The target was an archaeal PIN domain ribonuclease of the VapC toxin family.

Target sequence: MRFLDANIFIYAYYKPKRELTEEQKIMKERAKEIVRRINDGEEVITTVVHISEVCNILKRAMKLHDLQTFLIGLYSMDNVKIVDVSENLYFTAIGLMDEFKLDPNDCLAVLVMEKESINEIYTFDKGFDNVSWIKRLP

Starting nanobody (VHH), numbered sequentially along the chain: QVQLVESGGGLVRTGGSLRLSCAASGSISRYSLFKWYRQAPGLQREWIATITSNGRTLYASSVEGRFTGSRENEETVYLYLNNLEPEDTAVYYCEVVDPLPLPGYWGQGTQVTVSS

Folding the sequences together gives this model.
Amino acid sequence: MRFLDANIFIYAYYKPKRELTEEQKIMKERAKEIVRRINDGEEVITTVVHISEVCNILKRAMKLHDLQTFLIGLYSMDNVKIVDVSENLYFTAIGLMDEFKLDPNDCLAVLVMEKESINEIYTFDKGFDNVSWIKRLP
Amino acid sequence: QVQLVESGGGLVRTGGSLRLSCAASGSISRYSLFKWYRQAPGLQREWIATITSNGRTLYASSVEGRFTGSRENEETVYLYLNNLEPEDTAVYYCEVVDPLPLPGYWGQGTQVTVSS
Repeated sequence: MRFLDANIFIYAYYKPKRELTEEQKIMKERAKEIVRRINDGEEVITTVVHISEVCNILKRAMKLHDLQTFLIGLYSMDNVKIVDVSENLYFTAIGLMDEFKLDPNDCLAVLVMEKESINEIYTFDKGFDNVSWIKRLP
Repeated sequence: QVQLVESGGGLVRTGGSLRLSCAASGSISRYSLFKWYRQAPGLQREWIATITSNGRTLYASSVEGRFTGSRENEETVYLYLNNLEPEDTAVYYCEVVDPLPLPGYWGQGTQVTVSS
């Protein structure tokens, strides 16, 4: 099981107005491949906070109807585990920002990965390379 | 290719009930969700219910408490229309959608007419 970061869906679905660099095109294609594996039944874990992050970004890139269909569908997939986030868990994540040099949502991912004994994450955020036991994918 | 067929529409009196069916043929994902819509004459198509792959249901406020969706199997859903009012007169449509971004498929619709 791998942790699914929000930027996988963002790279897969967001269409910026400016032309993508060659590196960005590769990242988008890799994100689409990860999405295909999930749609084919690969087990992933994420949090309700990461889902909210996807929604806040993708609302600019798709009709609300299509975003709603995506979100409802994602909540229906038995291979996608969406973890609740309590006030206390998020407060703990905030407290780790300076230690990990990560934003609170990234620190939350680290905490959930540790609790679930997961060492692999789907993300393009190189900041996770600072956490020695985490393997960043791709 | 997926084809959808709605059925079960008809003429009923105010306060009556109907059961609509939506059957998909072809290959659909086990994660697909079914959506019900209706379109009254001269109005835009209105979402009314969603039935997910794991049996969760969502309803528009206009029909909540009166309409009930259920999933028979991966290819077939029902919509139970209870306590029907003349304002529920519409063509009812079913859509099946893959949650990870394939285009949805639509049926041709089934007419529901509620008389006073």

Every structure and binding effect described here was predicted by computation, not measured.

## Candidate 1: L100D

The change L100D replaced a leucine in the binder's CDR3 with aspartate. The starting design could not be placed reliably on the target, so the leucine's contacts were unknown. The candidate was predicted to bind worse than the start, which remained the current lead. Its placement was also uncertain, leaving no contacts to explain the loss.

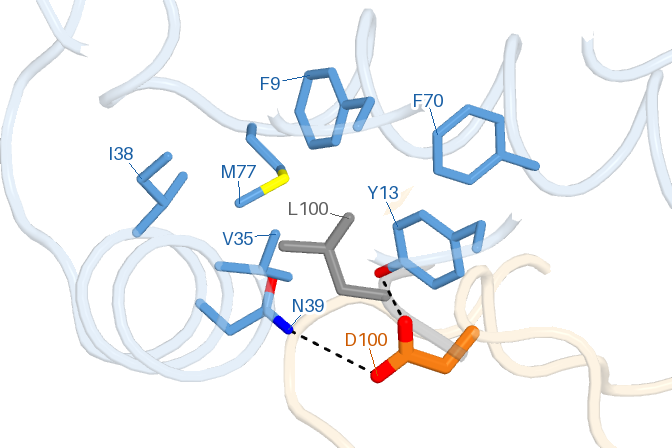
L100D, with the old side chain in gray, the new one in orange and target residues, including F9, V35 and F70, in blue. In every panel, a dashed line is a polar contact in that particular model; some don't hold up in repeat predictions, and the text doesn't count them.

## Candidate 2: L100K

L100K exchanged the same leucine, its partners still unknown, for a long, positively charged lysine. This candidate underperformed the current lead in silico and also lacked a dependable pose. Since charges of either sign had fared poorly, the position plausibly preferred a nonpolar side chain.

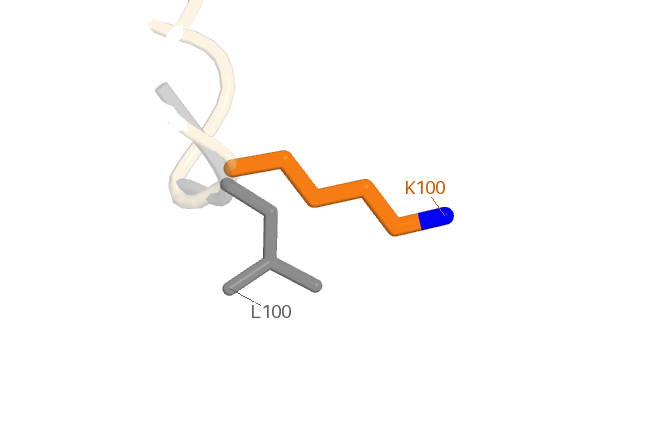
L100K, with the old binder laid onto the new pose and no target residue near enough to draw.

## Candidate 3: T52K

In CDR2, T52K put lysine in place of a small, polar threonine whose contacts could not be assigned. Predicted binding was worse than for the current lead, and the change was dropped. The modelled complex was too uncertain to suggest whether size or charge was responsible.

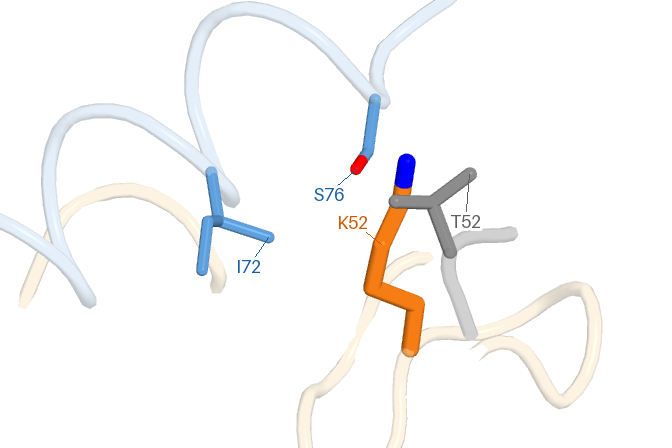
T52K, shown with target I72 and S76.

## Candidate 4: L58Y

L58Y turned a CDR2 leucine, likewise without known partners, into tyrosine. The candidate outperformed the starting design in silico and became the current lead. The binder now took a defined position, with its Y58 against target I72. A broad aromatic ring may have covered this hydrophobic helix residue more effectively than leucine could.

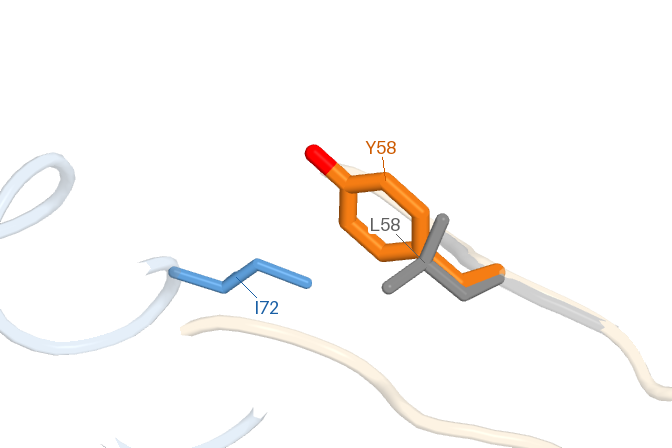
L58Y beside target I72, with the old binder laid onto the new pose.

## Candidate 5: L100I

L100I moved the branch point of the CDR3 side chain without altering its size. In the current lead, L100 lay among target F9, V35, I38, N39, F70 and L74, and its backbone hydrogen-bonded to N39. The candidate was predicted to bind about equally well, so leucine stayed.

Isoleucine traded target F70 and L74 for Y13 and M77 and lacked the backbone bond, while binder D98 lost contact with target N39. This largely hydrophobic patch apparently accepted either aliphatic shape.

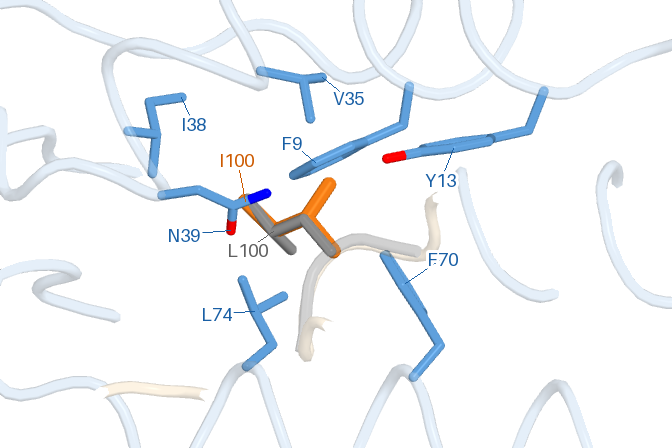
L100I among target F9, Y13, V35, I38, N39, F70 and L74.

## Candidate 6: L33Y

The binder's L33, in CDR1, rested against target G73, and L33Y enlarged it to tyrosine. The candidate was predicted to bind far worse than the current lead, and no reliable pose remained. Glycine lets a partner come very close to a helix, so there may have been too little room for a rigid ring.

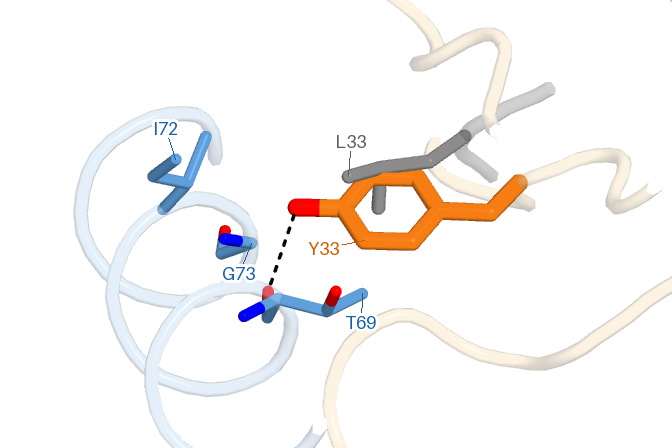
L33Y with target T69, I72 and G73.

## Candidate 7: R30K

R30K substituted lysine for a CDR1 arginine that formed a salt bridge with target D78. In silico the candidate was roughly level with the current lead, which kept arginine. Lysine retained the charge but made no persistent contact with the target, suggesting that the salt bridge contributed little.

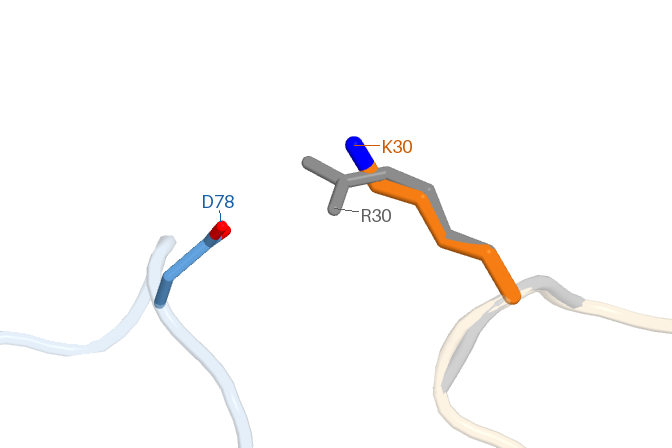
R30K and target D78.

## Candidate 8: L100Y

L100Y introduced tyrosine where the CDR3 leucine met the patch around target F9, V35, I38 and F70. This candidate underperformed the current lead by a wide margin in silico and could not be positioned with confidence. Given that isoleucine had been tolerated, the ring was probably too bulky for the site, or its hydroxyl too polar.

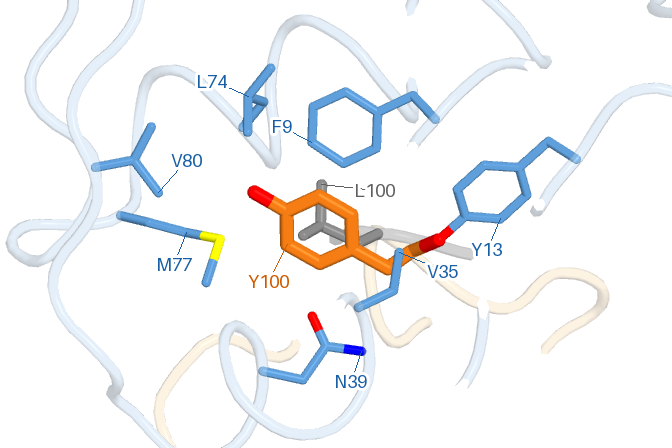
L100Y with target residues including F9, Y13, V35, L74 and M77.

## Candidate 9: S29R

S29R placed arginine at a CDR1 position where serine hydrogen-bonded to the backbone of target N39. Predicted binding was essentially unchanged, and the current lead stood.

Arginine leaned on target N39 and formed a salt bridge with D40. Elsewhere, binder Y31 lost its packing against target N79, and binder S53 and N54 lost their contacts with target S76. The gains and losses may have cancelled.

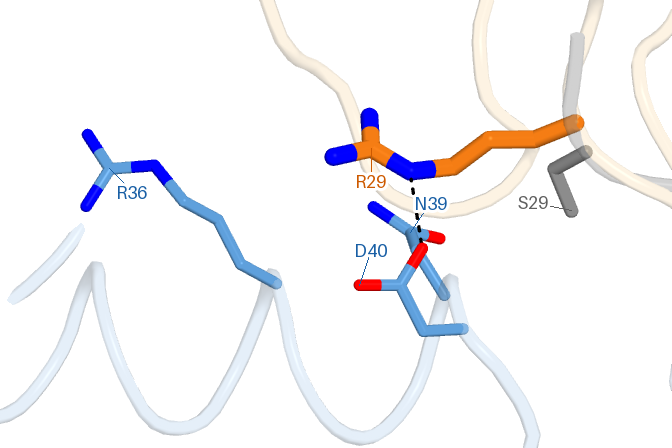
S29R with target R36, N39 and D40.

## Candidate 10: D98S/P101F

D98S/P101F altered two CDR3 residues together. Binder D98 had rested on target N39, while P101 had touched target Y13 and F70 and made a backbone hydrogen bond to Y13. The pair was predicted to bind better and joined L58Y in the current lead.

S98 hydrogen-bonded to target N39, and F101 lay across target V35, R36 and N39. Binder Y31 also reached N39, and framework Y37 gained packing and a hydrogen bond with target H65. In exchange, binder S29, Y31 and L33 lost contacts with target N39, D78 and G73, respectively. A neutral hydrogen-bonding group and a larger nonpolar surface could each have helped, but neither change was tested alone.

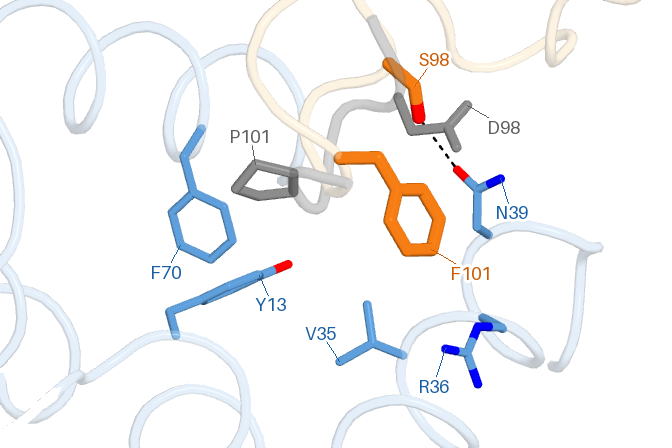
D98S/P101F with target Y13, V35, R36, N39 and F70.

## Candidate 11: S98N

S98N replaced the new CDR3 serine, hydrogen-bonded to target N39, with asparagine. The candidate far outperformed the current lead in silico and took its place.

Asparagine also bonded to target N39. Binder L33 regained target G73 and binder K35 settled against target T69, although binder Y31 lost a hydrogen bond to target D78. The longer amide may have reached N39 with a geometry that seated the rest of the binder better, though the contacts alone did not explain so large a gain.

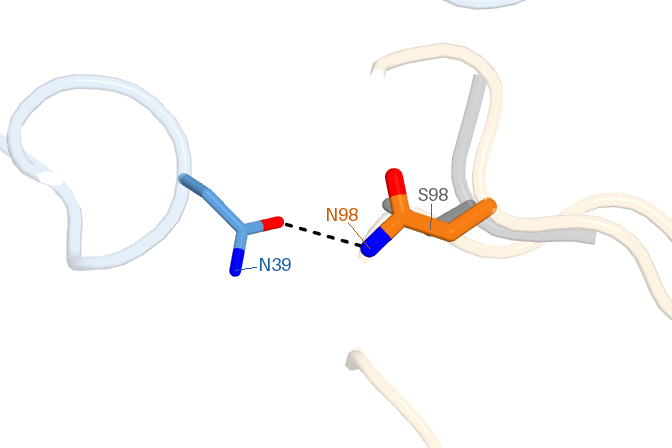
S98N beside target N39.

## Candidate 12: N98L

N98L swapped the amide that bonded to target N39 for a nonpolar side chain of similar size. Predicted binding was far worse than for the current lead.

Leucine only grazed N39. Binder Y31 switched its hydrogen bond from target N79 to D78, and binder L33 left target G73. New packing of binder K35 and P99 against target H65 and M77, respectively, did not compensate. Asparagine's value therefore seemed to depend on its polar group, since similar bulk was not enough.

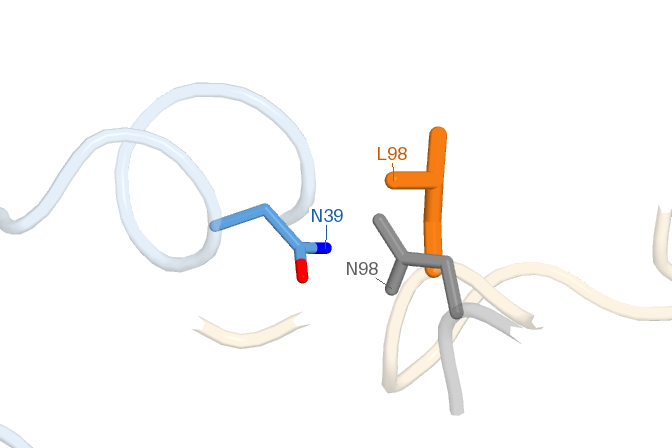
N98L beside target N39.

## Candidate 13: N98G

N98G removed the same CDR3 side chain, the partner of target N39, altogether. In silico, this candidate greatly underperformed the current lead.

Glycine made no lasting target contact, and binder F101 slipped away from target R36 and N39. Among other shifts, binder K35 moved its packing from target T69 to H65. Losing the hydrogen bond while adding backbone flexibility probably loosened the loop.

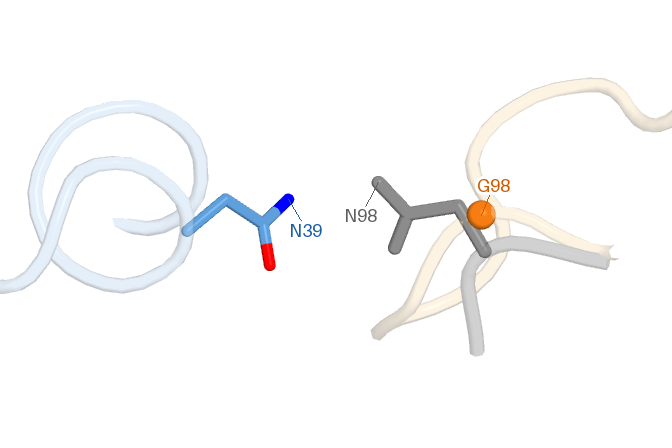
N98G with target N39.

## Candidate 14: L100G

In the current lead, binder L100 contacted target V35, N39, F70 and M77, with a backbone hydrogen bond to Y13. L100G deleted its side chain. The candidate was predicted to bind far worse, and its position on the target became uncertain. Together with the earlier changes here, this suggested that a medium-sized aliphatic group anchored CDR3 in the hydrophobic patch.

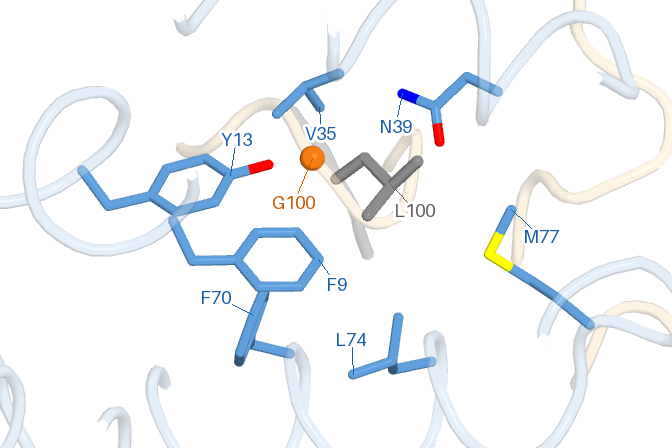
L100G with target residues including Y13, V35, N39, F70 and M77.

## Candidate 15: K35H

K35H put histidine at the end of CDR1, where lysine had hydrogen-bonded to target H65 and T69 and lain against T69. Predicted to bind better, this candidate became the current lead.

Histidine packed against both target residues and kept a hydrogen bond to T69. Binder L33 shifted from target G73 to T69, and binder Y58 renewed a lapsed contact with target I72. The compact ring probably fitted the helix surface more closely than flexible lysine while still supplying a polar partner.

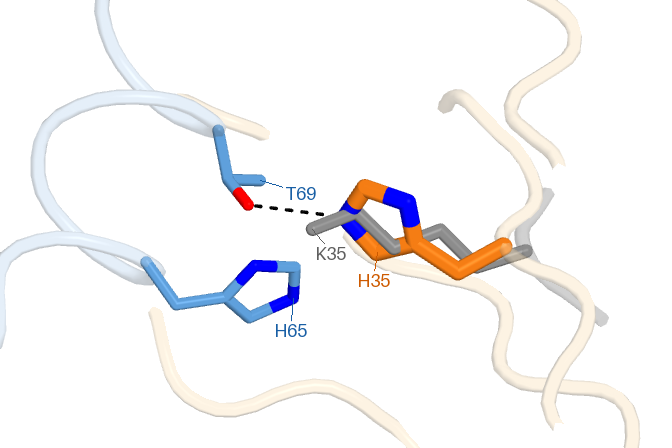
K35H with target H65 and T69.

## Candidate 16: L102F

L102F enlarged a CDR3 leucine that touched target D66. The candidate performed about as well as the current lead in silico and was not carried forward. Phenylalanine spread over target M62, D66, T69 and F70. The contacts did not reveal why this wider footprint brought no advantage.

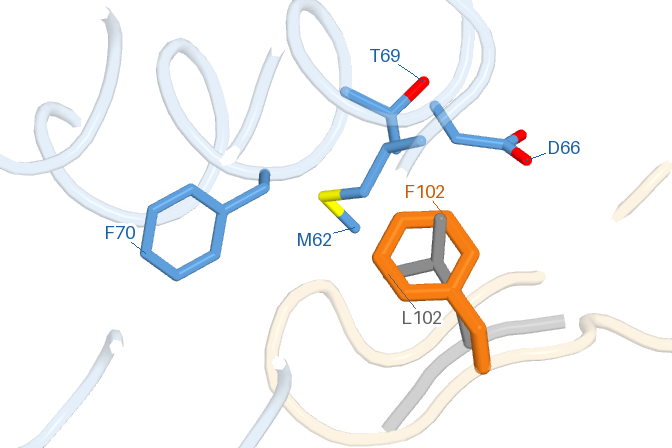
L102F with target M62, D66, T69 and F70.

## Candidate 17: G104S

G104S added a small side chain to a CDR3 glycine that had no regular contact with the target. The candidate was predicted to bind worse than the current lead. Serine found no stable partner either, while binder Y37 and L102 lost their packing against target H65 and D66, respectively. Glycine may have allowed a loop conformation that serine disfavored.

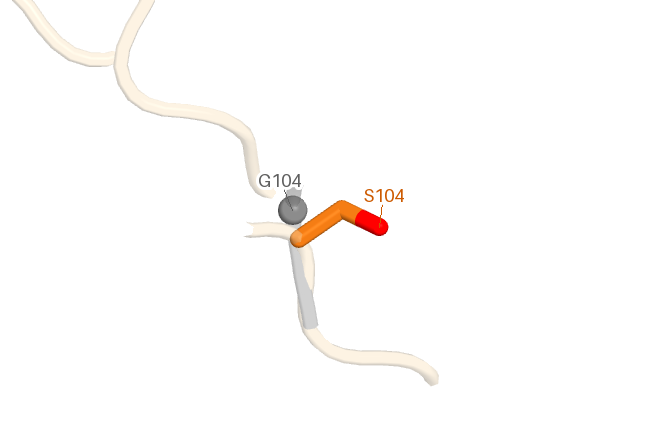
G104S, with no target residue near enough to draw.

## Candidate 18: L102F/G104S

L102F/G104S combined the two CDR3 changes, replacing the leucine next to target D66 and the glycine that lacked a steady partner. The combination underperformed the current lead in silico. F102 now touched target Y13, M62 and F70, S104 remained unengaged, and binder Y37 again lost its packing against target H65. The single changes pointed to G104S as the likely cause.

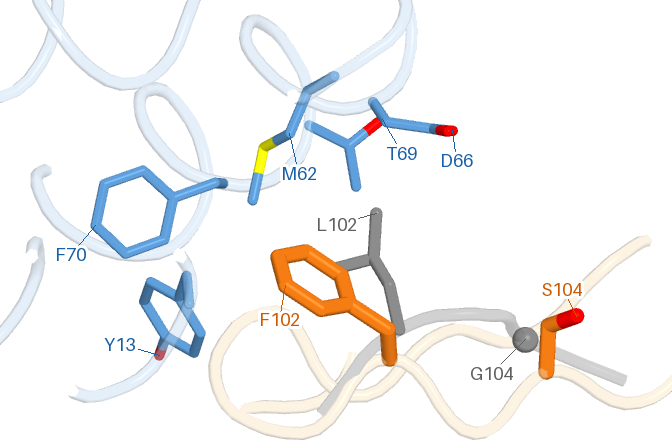
L102F/G104S with target Y13, M62, D66, T69 and F70.

## The resulting design

Candidate 15 was the best overall, differing from the start by K35H/L58Y/D98N/P101F. It was predicted to bind far better than the starting nanobody, with a confidently modelled interface.

Final sequence: QVQLVESGGGLVRTGGSLRLSCAASGSISRYSLFHWYRQAPGLQREWIATITSNGRTYYASSVEGRFTGSRENEETVYLYLNNLEPEDTAVYYCEVVNPLFLPGYWGQGTQVTVSS

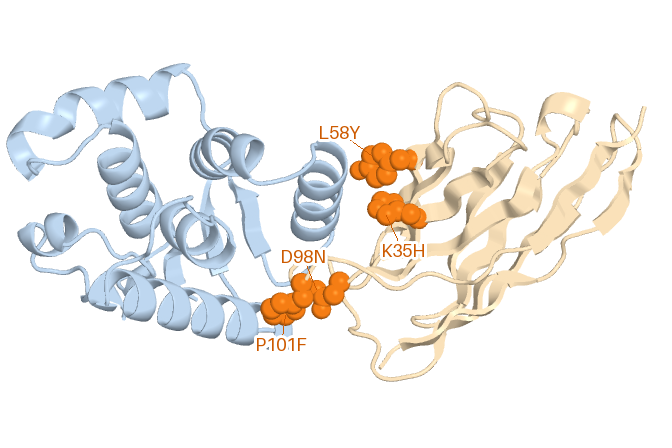
The whole final complex, with the target in pale blue, the binder in pale orange and the side chains that differ from the start as orange spheres.

## What the target wanted from a binder

The predictions favored a CDR3 that joined hydrophobic fit to a well-placed polar contact. Binder position 100 did best with leucine or isoleucine in the patch around target V35, I38 and M77. Position 98 did best with asparagine hydrogen-bonded to target N39. Beside them, binder F101 covered target V35, R36 and N39, although its own contribution was never isolated.

Along the target helix bearing H65, T69 and I72, the predictions favored histidine at binder position 35, tyrosine at 58 and leucine over tyrosine at 33. Framework Y37 and W47 added contacts with target H65, while binder Y31, S53 and N54 met the target stretch from S76 to N79.

The predictions disfavored charge, tyrosine or glycine at binder position 100, leucine or glycine at 98, serine in place of G104 and, in the starting design, lysine at 52. Salt bridges from positions 29 and 30 and a larger ring at 102 made little net difference, so added contacts alone were a poor guide to predicted binding.